# Mutating a nanobody against a Listeria Spo0E-like protein

The target is a small Spo0E-like sporulation regulatory protein from Listeria. The site is mostly helical and mixes charged side chains with hydrophobic ones.

Target sequence: MISERQKLLNSIYQQLATVRTHSERYAENVSEKMLNASNKELELILGDVISYQLDYERKMENHPPRRRGDYDYR

The binder is a 121-residue nanobody, numbered sequentially rather than by an antibody scheme. It starts without a reliable docking position.

Starting sequence: QVQLQESGGGLVQAGGSLRLSCAASGRISDFFQLGWYRQAPGKERELVATIKRNGNTDYADSVRGRFTIARDNAKNTVYLQMNSLNPEDTAVYYCNAKRFLLSVLQLRDYWGQGTQVTVSS

The two are predicted to dock like this:
């Protein structure tokens, strides 16, 4: 049986695998915040990562960057 | 279950201003993203503005510089200030709230019923 905490961690890491392809610095910063996060904090972090990826996808749809890393400094 | 109710729509002349409000029945601080969308007759619903939990905002190119999204967590309300309106802004405006719901491990979208904005030339 996978604990509720492990389900949260797995979900965040799955999202970060996608985010890391275009935003390595952001993904690293999220990984650091997860180290001592409570379950409630992990839930909020998951939402933040989902929002970050949605924002990236919208920007790519409207204003694609010349190279992948341009978004990571936000 | 969270319910969203828009208000503040109406008829306004081109160049005018309106402020839309979206009252939530729950805590808006639980949502990772809040936003406004609009749908004109015969067109697909389009994003207008978003505000994230950290306060970052984003806008559609067509409204940048004219519209401002804001939230008041204490009042559980999201606002859209619309200035310099033109007839192309005519649409039904919808409030949106996004959260992750841990109990079912799913992203949840909540939508209001919409408020009509009509900009006359």
């Amino acid at each position: 049986m996978i604990s509720e905490r492990q389900k949260l961690l797995n979900s965040i890491y799955q999202q970060l695998a996608t985010v890391r392809t275009h935003s390595e610095r952001y993904a690293e910063n999220v990984s650091e915040k997860m180290l001592n996060a409570s379950n409630k904090e992990l839930e909020l972090i998951l939402g933040d990562v989902i929002s970050y990826q949605l924002d990236y996808e919208r920007k790519m749809e409207n204003h694609p960057p010349r190279r992948r890393g341009d978004y990571d400094y936000r | 279950q969270v319910q969203l109710q828009e208000s503040g729509g109406g008829l306004v002349q081109a160049g005018g201003s309106l402020r839309l409000s979206c009252a939530a029945s729950g805590r808006i601080s639980d949502f990772f993203q809040l936003g406004w969308y609009r749908q004109a007759p015969g067109k697909e619903r389009e994003l207008v503005a978003t505000i994230k939990r950290n306060g970052n905002t984003d806008y559609a190119d067509s409204v940048r510089g004219r519209f401002t999204i804001a939230r008041d967590n204490a009042k559980n309300t999201v606002y859209l200030q619309m200035n310099s309106l033109n007839p192309e802004d005519t649409a039904v405006y919808y409030c949106n709230a996004k959260r992750f719901l841990l109990s079912v491990l799913q992203l949840r979208d909540y939508w209001g019923q919409g408020t009509q904005v009509t900009v006359s030339s």

The structures and binding effects here, however plausible, are predictions and not measurements. Every mutation is in the nanobody, and each mutant is compared with the parent sequence, meaning the best design up to that point.

## F100→I/Q106→A

The F100→I/Q106→A mutant should bind more avidly than the parent sequence. A defined complex appears, with I100 in CDR3 resting on target E43, L46 and G47, while A106 makes no lasting contact. Isoleucine may fit this helix surface better than a ring, though neither mutation is tested alone. Both carry forward.

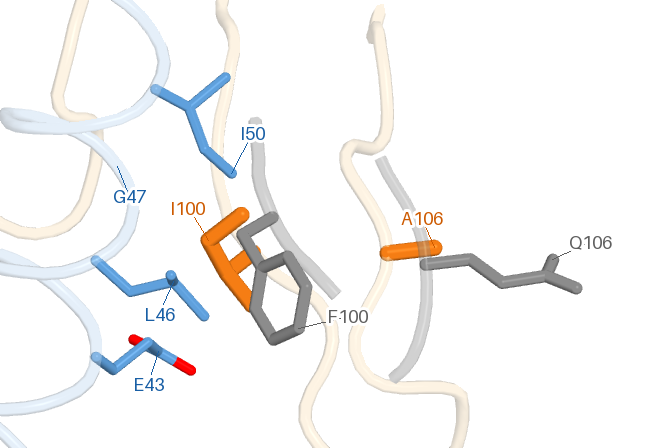
F100→I/Q106→A near target E43, L46, G47 and I50, with old side chains gray, new ones orange and target residues blue. Only one of the repeated predictions is pictured each time, with dashes for its possible hydrogen bonds; the text goes by what most predictions agree on, which may be fewer bonds.

## S29→F/F31→W

The S29→F/F31→W form is predicted to perform far worse than the parent sequence. Both CDR1 positions only graze target L44 beforehand, and with larger rings the nanobody no longer docks convincingly. Such faint contacts do little to explain the loss.

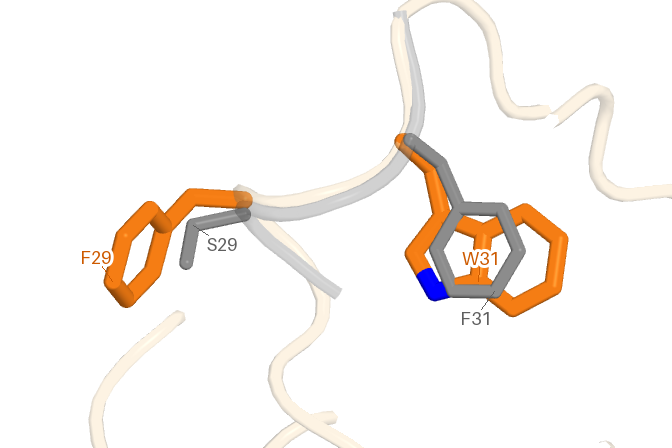
S29→F/F31→W laid onto the parent's pose, with no target residue close enough to draw.

## I100→K/L105→F/L107→F

Computed affinity after I100→K/L105→F/L107→F stands far below the parent's. In the parent's CDR3, L105 lies against target K7 and L8, and L107 brushes target I50. The mutant has no dependable pose, perhaps because of the added bulk or the charge at the snug position 100.

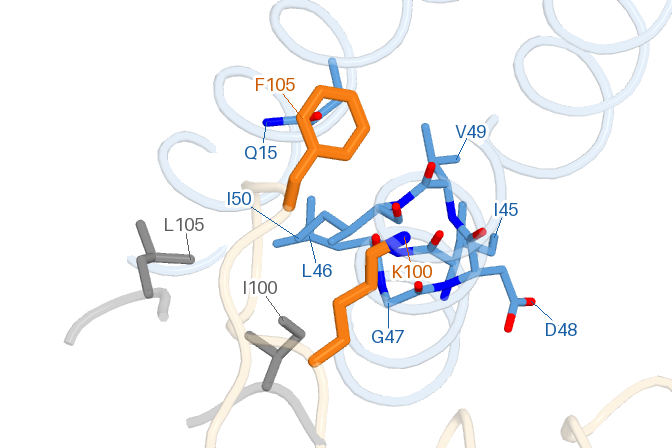
L105→F and I100→K laid onto the parent's pose, near target Q15 and I45 through I50.

## L102→S

Note on L102→S: predicted binding goes up sharply. Leucine at this CDR3 position leans on target L8 and E43. Serine keeps that contact, hydrogen bonds to target E4 and E43, and also reaches E43 through its backbone. A small hydroxyl group seems to suit these acidic neighbors better than a hydrocarbon does.

Elsewhere, binder D30 settles against target K40, and binder Q33 loses its hydrogen bond to target S51. This mutant becomes the parent.

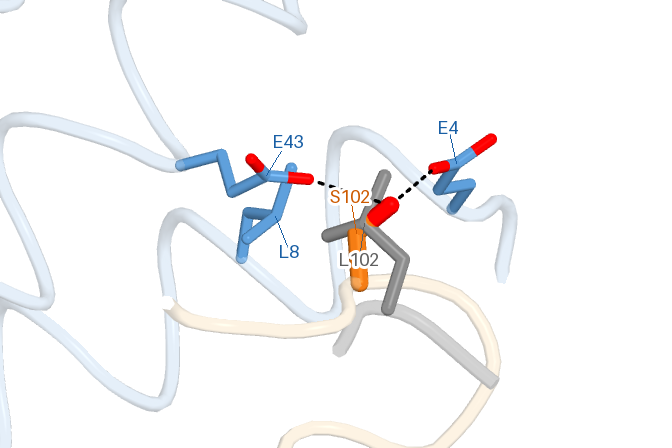
L102→S beside target E4, L8 and E43.

## F32→W/I100→V

The F32→W/I100→V mutant should bind much less avidly than the parent sequence, and its placement becomes uncertain. F32 in CDR1 normally covers target G47 and S51, next to I100. Glycine leaves a shallow hollow on a helix, and enlarging one occupant while shortening the other may spoil the fit.

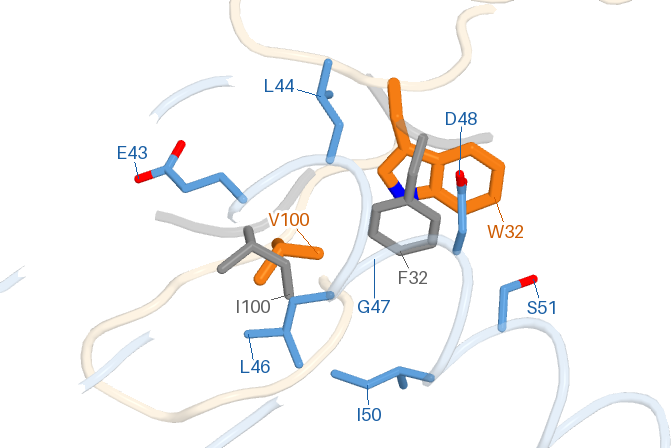
F32→W/I100→V around target G47, including L46, I50 and S51.

## K52→Q/S102→K/L105→Q

In the model, the K52→Q/S102→K/L105→Q form performs far worse than the parent sequence, with no settled pose. It gives up the salt bridge from K52 in CDR2 to target D55, the hydroxyl at 102, and the leucine against target K7 and L8. Lysine complements target E4 and E43 in charge, but may be too long for the serine's spot.

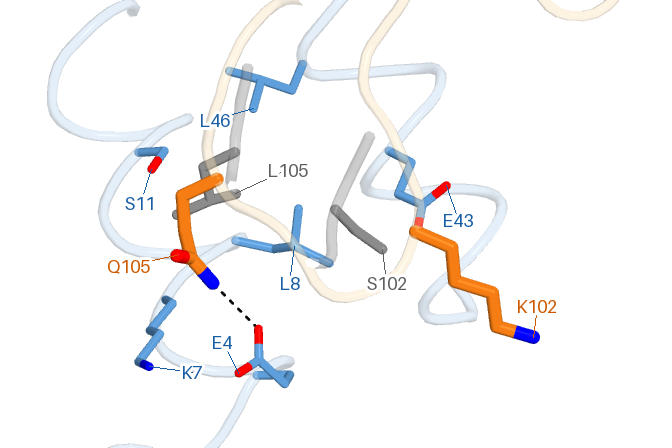
L105→Q and S102→K near target E4, K7, L8, S11 and E43.

## D30→T/F31→Y/D58→L/L107→V

Expected affinity after D30→T/F31→Y/D58→L/L107→V falls far below the parent's, and docking becomes unreliable. Binder D30 and D58 had formed salt bridges with target K40 and R58 respectively, while F31 and L107 contributed little contact. Losing the charge pairs is a plausible cause, though the effects cannot be separated.

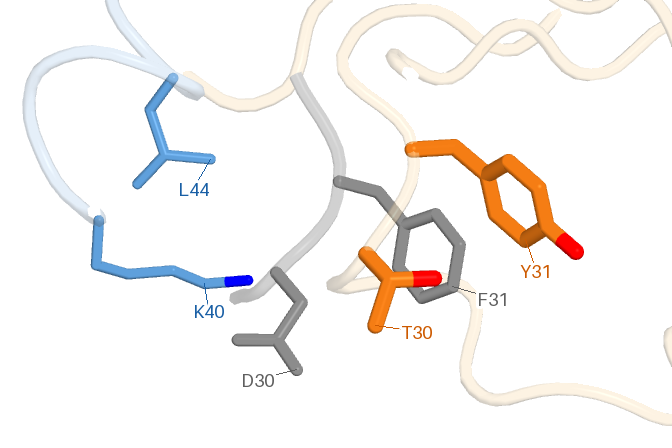
D30→T and F31→Y beside target K40 and L44.

## F32→Y/I100→T

Note on F32→Y/I100→T: modelled binding drops steeply. Both residues over target G47 acquire a hydroxyl, and no clear complex forms. Threonine is branched like isoleucine but smaller and more polar, so it may cover target L46 poorly.

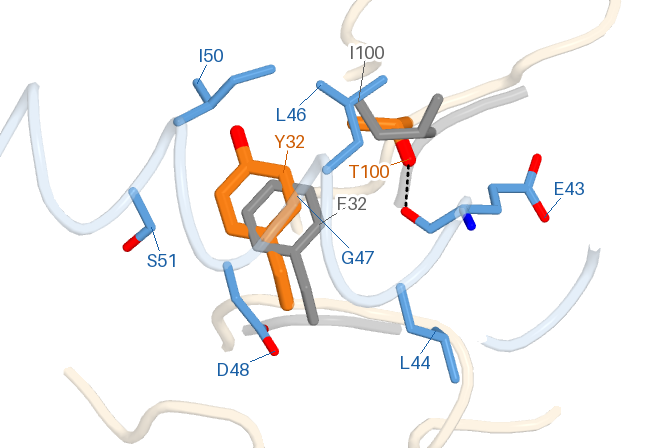
F32→Y/I100→T near target E43, L46, G47 and S51.

## R27→Y/D30→Q/F32→Q/R53→M

The R27→Y/D30→Q/F32→Q/R53→M mutant should bind far less avidly than the parent sequence. R27 has no regular partner, but R53 in CDR2 lies along target L44 and D48, hydrogen bonding to the former's backbone and forming a salt bridge with the latter. Methionine can do neither. With the D30 charge and F32 ring also gone, the model finds no trustworthy pose.

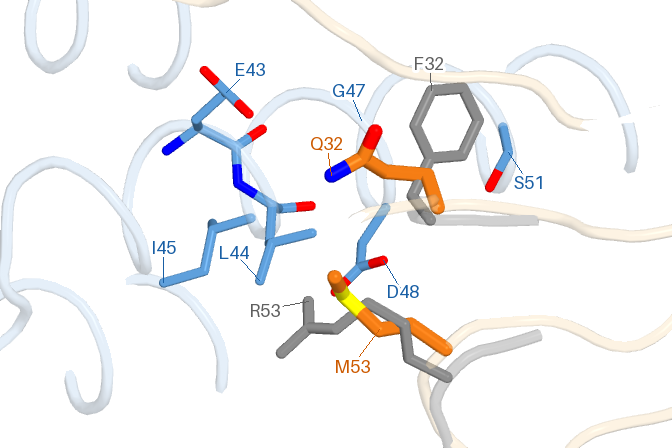
R53→M and F32→Q laid onto the parent's pose, near target L44, G47, D48 and S51.

## K52→N/D58→N/L107→P

The K52→N/D58→N/L107→P form is predicted to outperform the parent sequence. The CDR2 salt bridges to target D55 and R58 give way to hydrogen bonds from both asparagines to target D55. P107 meets target I50, where leucine had no lasting contact.

The pose shifts, bringing binder F32 onto target I50 and binder Q33 to target S51 and D55. Some contacts around target K40 and E43 are lost, including the salt bridge from binder R99 to E43. Better coverage of I50 and neutral hydrogen bonding may outweigh those losses. All three mutations carry forward.

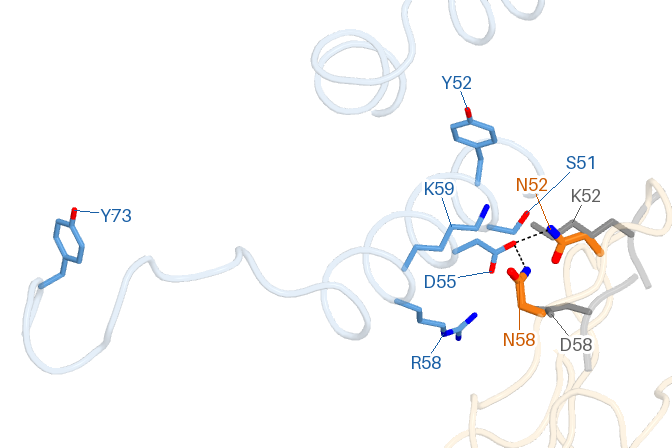
K52→N and D58→N near target S51, D55, R58 and K59.

## D30→W/T50→K

Predicted affinity after D30→W/T50→K stands far below the parent's. Tryptophan trades the salt bridge with target K40 for glancing contact. In CDR2, T50 only skims target D55 and R58, whereas K50 pairs with D55 but puts positive charge beside R58. Binder F32 loses target I50, and binder Q33 loses target S51 and D55. The new salt bridge apparently cannot repay those costs.

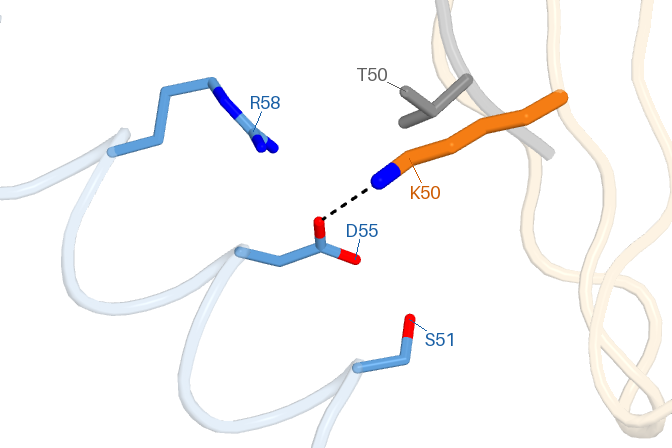
T50→K beside target S51, D55 and R58.

## Q33→Y/N58→S

Note on Q33→Y/N58→S: computed binding goes down a long way. Q33 in CDR1 had hydrogen bonded to target D55 and R58, but tyrosine finds no stable partner. S58 loses the asparagine's bond to target D55, and binder Y37 loses its bond to target R58. Thinning this polar network probably explains the drop.

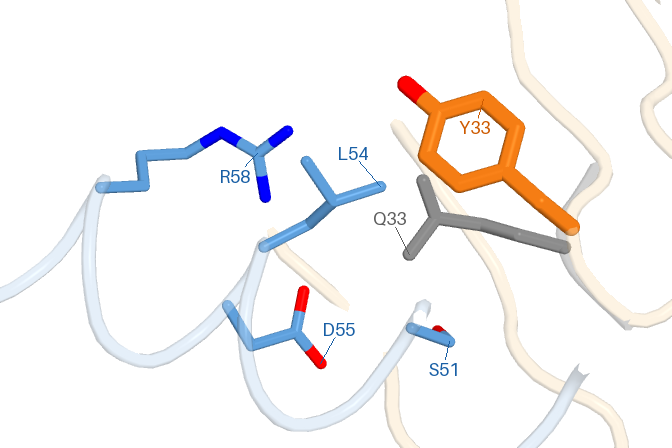
Q33→Y near target S51, L54, D55 and R58.

## Q33→E

The Q33→E mutant should bind about as well as the parent sequence. Glutamate forms a salt bridge with target R58 but, unlike glutamine, cannot donate a hydrogen bond to target D55. Binder N52 and N58 lose their bonds to D55 too. Gains and losses seem to cancel, and the parent stays.

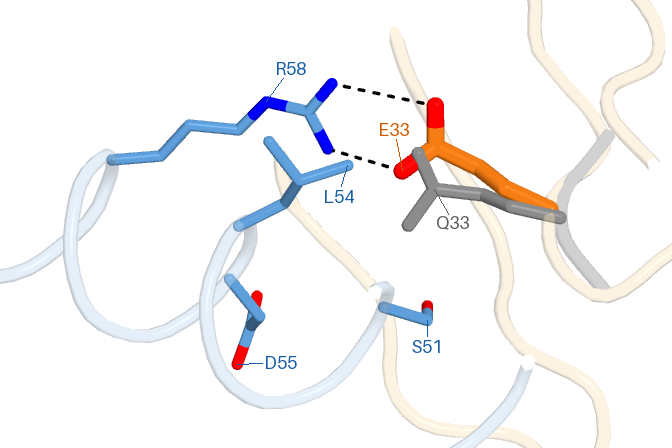
Q33→E near target S51, L54, D55 and R58.

## F32→G/N58→W

The F32→G/N58→W form is expected to perform far worse than the parent sequence. Glycine removes the ring covering target G47, I50 and S51, while tryptophan replaces a compact partner for target D55. Either could account for the lack of a credible pose.

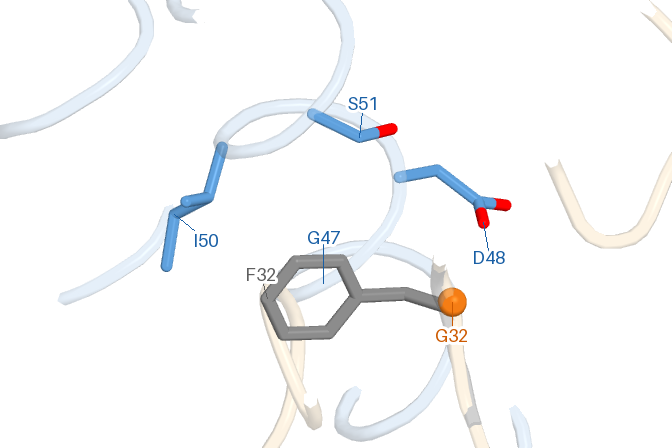
F32→G laid onto the parent's pose, near target G47, D48, I50 and S51.

## D30→L/N52→D/S102→K

Modelled affinity after D30→L/N52→D/S102→K sits far below the parent's. The nanobody shifts, and these positions lose their respective links to target K40, D55 and E43 without finding new ones. Leucine cannot form a salt bridge, aspartate would repel target D55, and lysine again appears a poor substitute for serine.

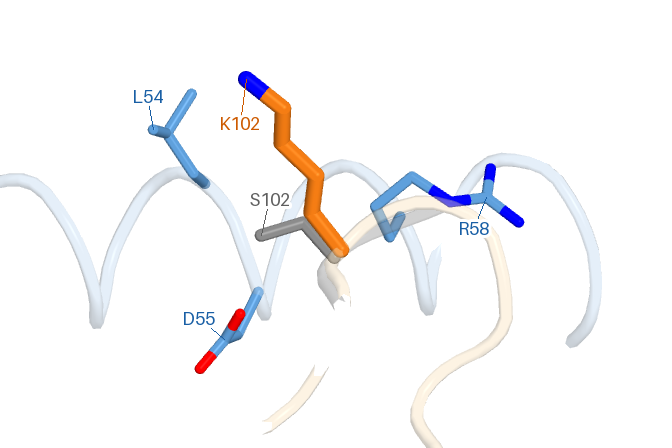
S102→K near target L54, D55 and R58, with the parent laid onto the new pose.

## F32→Y/Q33→E/N56→S/L105→A

Note on F32→Y/Q33→E/N56→S/L105→A: predicted binding goes up. Y32 keeps the ring's contacts, and E33 pairs with target R58. In CDR2, S56 hydrogen bonds to target D55 and K59, where asparagine had no steady partner. A105 still touches target K7 and L8 and adds a backbone hydrogen bond to target S11.

Binder T57 and R64 gain bonds to target K59 and H63, while binder Y37 and N52 lose theirs to target R58 and D55. Q33→E alone is neutral, so the gain presumably needs at least one of the others. Tolerance of Y32 also casts suspicion on I100→T in the earlier pair, although that parent differed. All four carry forward.

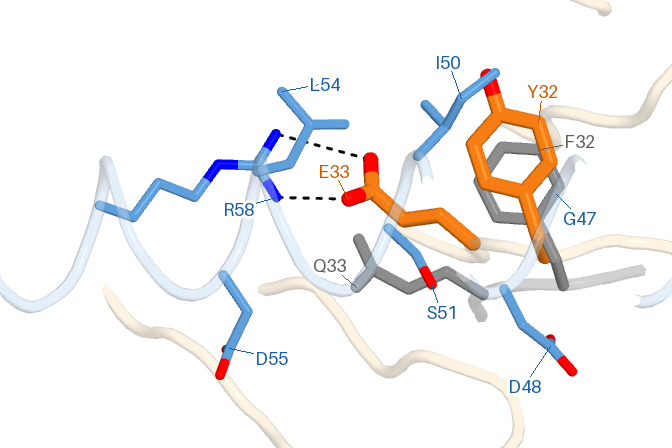
F32→Y and Q33→E near target G47, I50, S51, D55 and R58.

## Y32→V/Y59→R/R99→N/I100→R

The Y32→V/Y59→R/R99→N/I100→R mutant should bind far less avidly than the parent sequence, and it has no well-defined pose. Y59 only grazed target H63, while R99 paired with target E43 despite lying near target K40. Losing that bridge may matter, as may shrinking residue 32 and putting a long, charged side chain at 100.

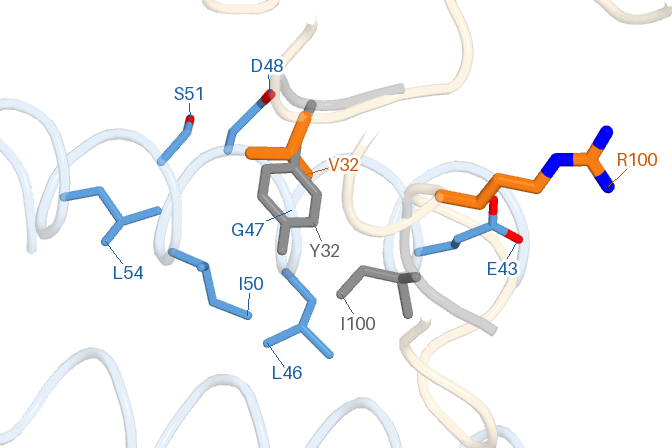
I100→R and Y32→V laid onto the parent's pose, near target E43, L46, G47 and I50.

## What this target wants

The best design is the F32→Y/Q33→E/N56→S/L105→A mutant, with its inherited mutations. It has a confidently modelled interface and is predicted to bind far better than the starting nanobody.

Final sequence: QVQLQESGGGLVQAGGSLRLSCAASGRISDFYELGWYRQAPGKERELVATINRNGSTNYADSVRGRFTIARDNAKNTVYLQMNSLNPEDTAVYYCNAKRILSSVAAPRDYWGQGTQVTVSS

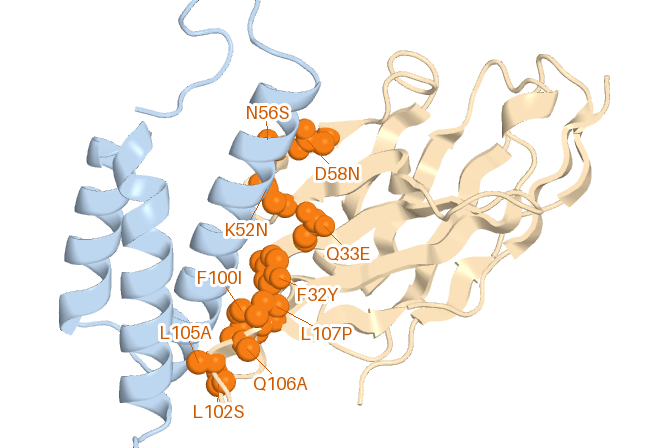
The final complex, with the target pale blue, the binder pale orange and side chains that differ from the start as orange spheres.

The predictions favor a fitted hydrophobic center over target L46, G47 and I50, made of isoleucine at binder position 100, phenylalanine or tyrosine at 32, and proline at 107. Toward target E4, L8 and E43, they favor serine at 102, the only gain traced to a single mutation. Nearby, alanine at 105 suffices against target K7 and L8.

Around that center, the favored design pairs binder D30 with target K40, R53 with target D48, R99 with target E43, and E33 with target R58, though glutamine at 33 does about as well alone. Compact, neutral polar residues at binder positions 56 and 58 serve target D55 and K59.

The predictions argue against replacing I100, removing the ring at 32 or the charge at 30, putting lysine at 102, and adding bulky aromatics to CDR1. Those warnings come from combined mutations, so they are less certain for any one position.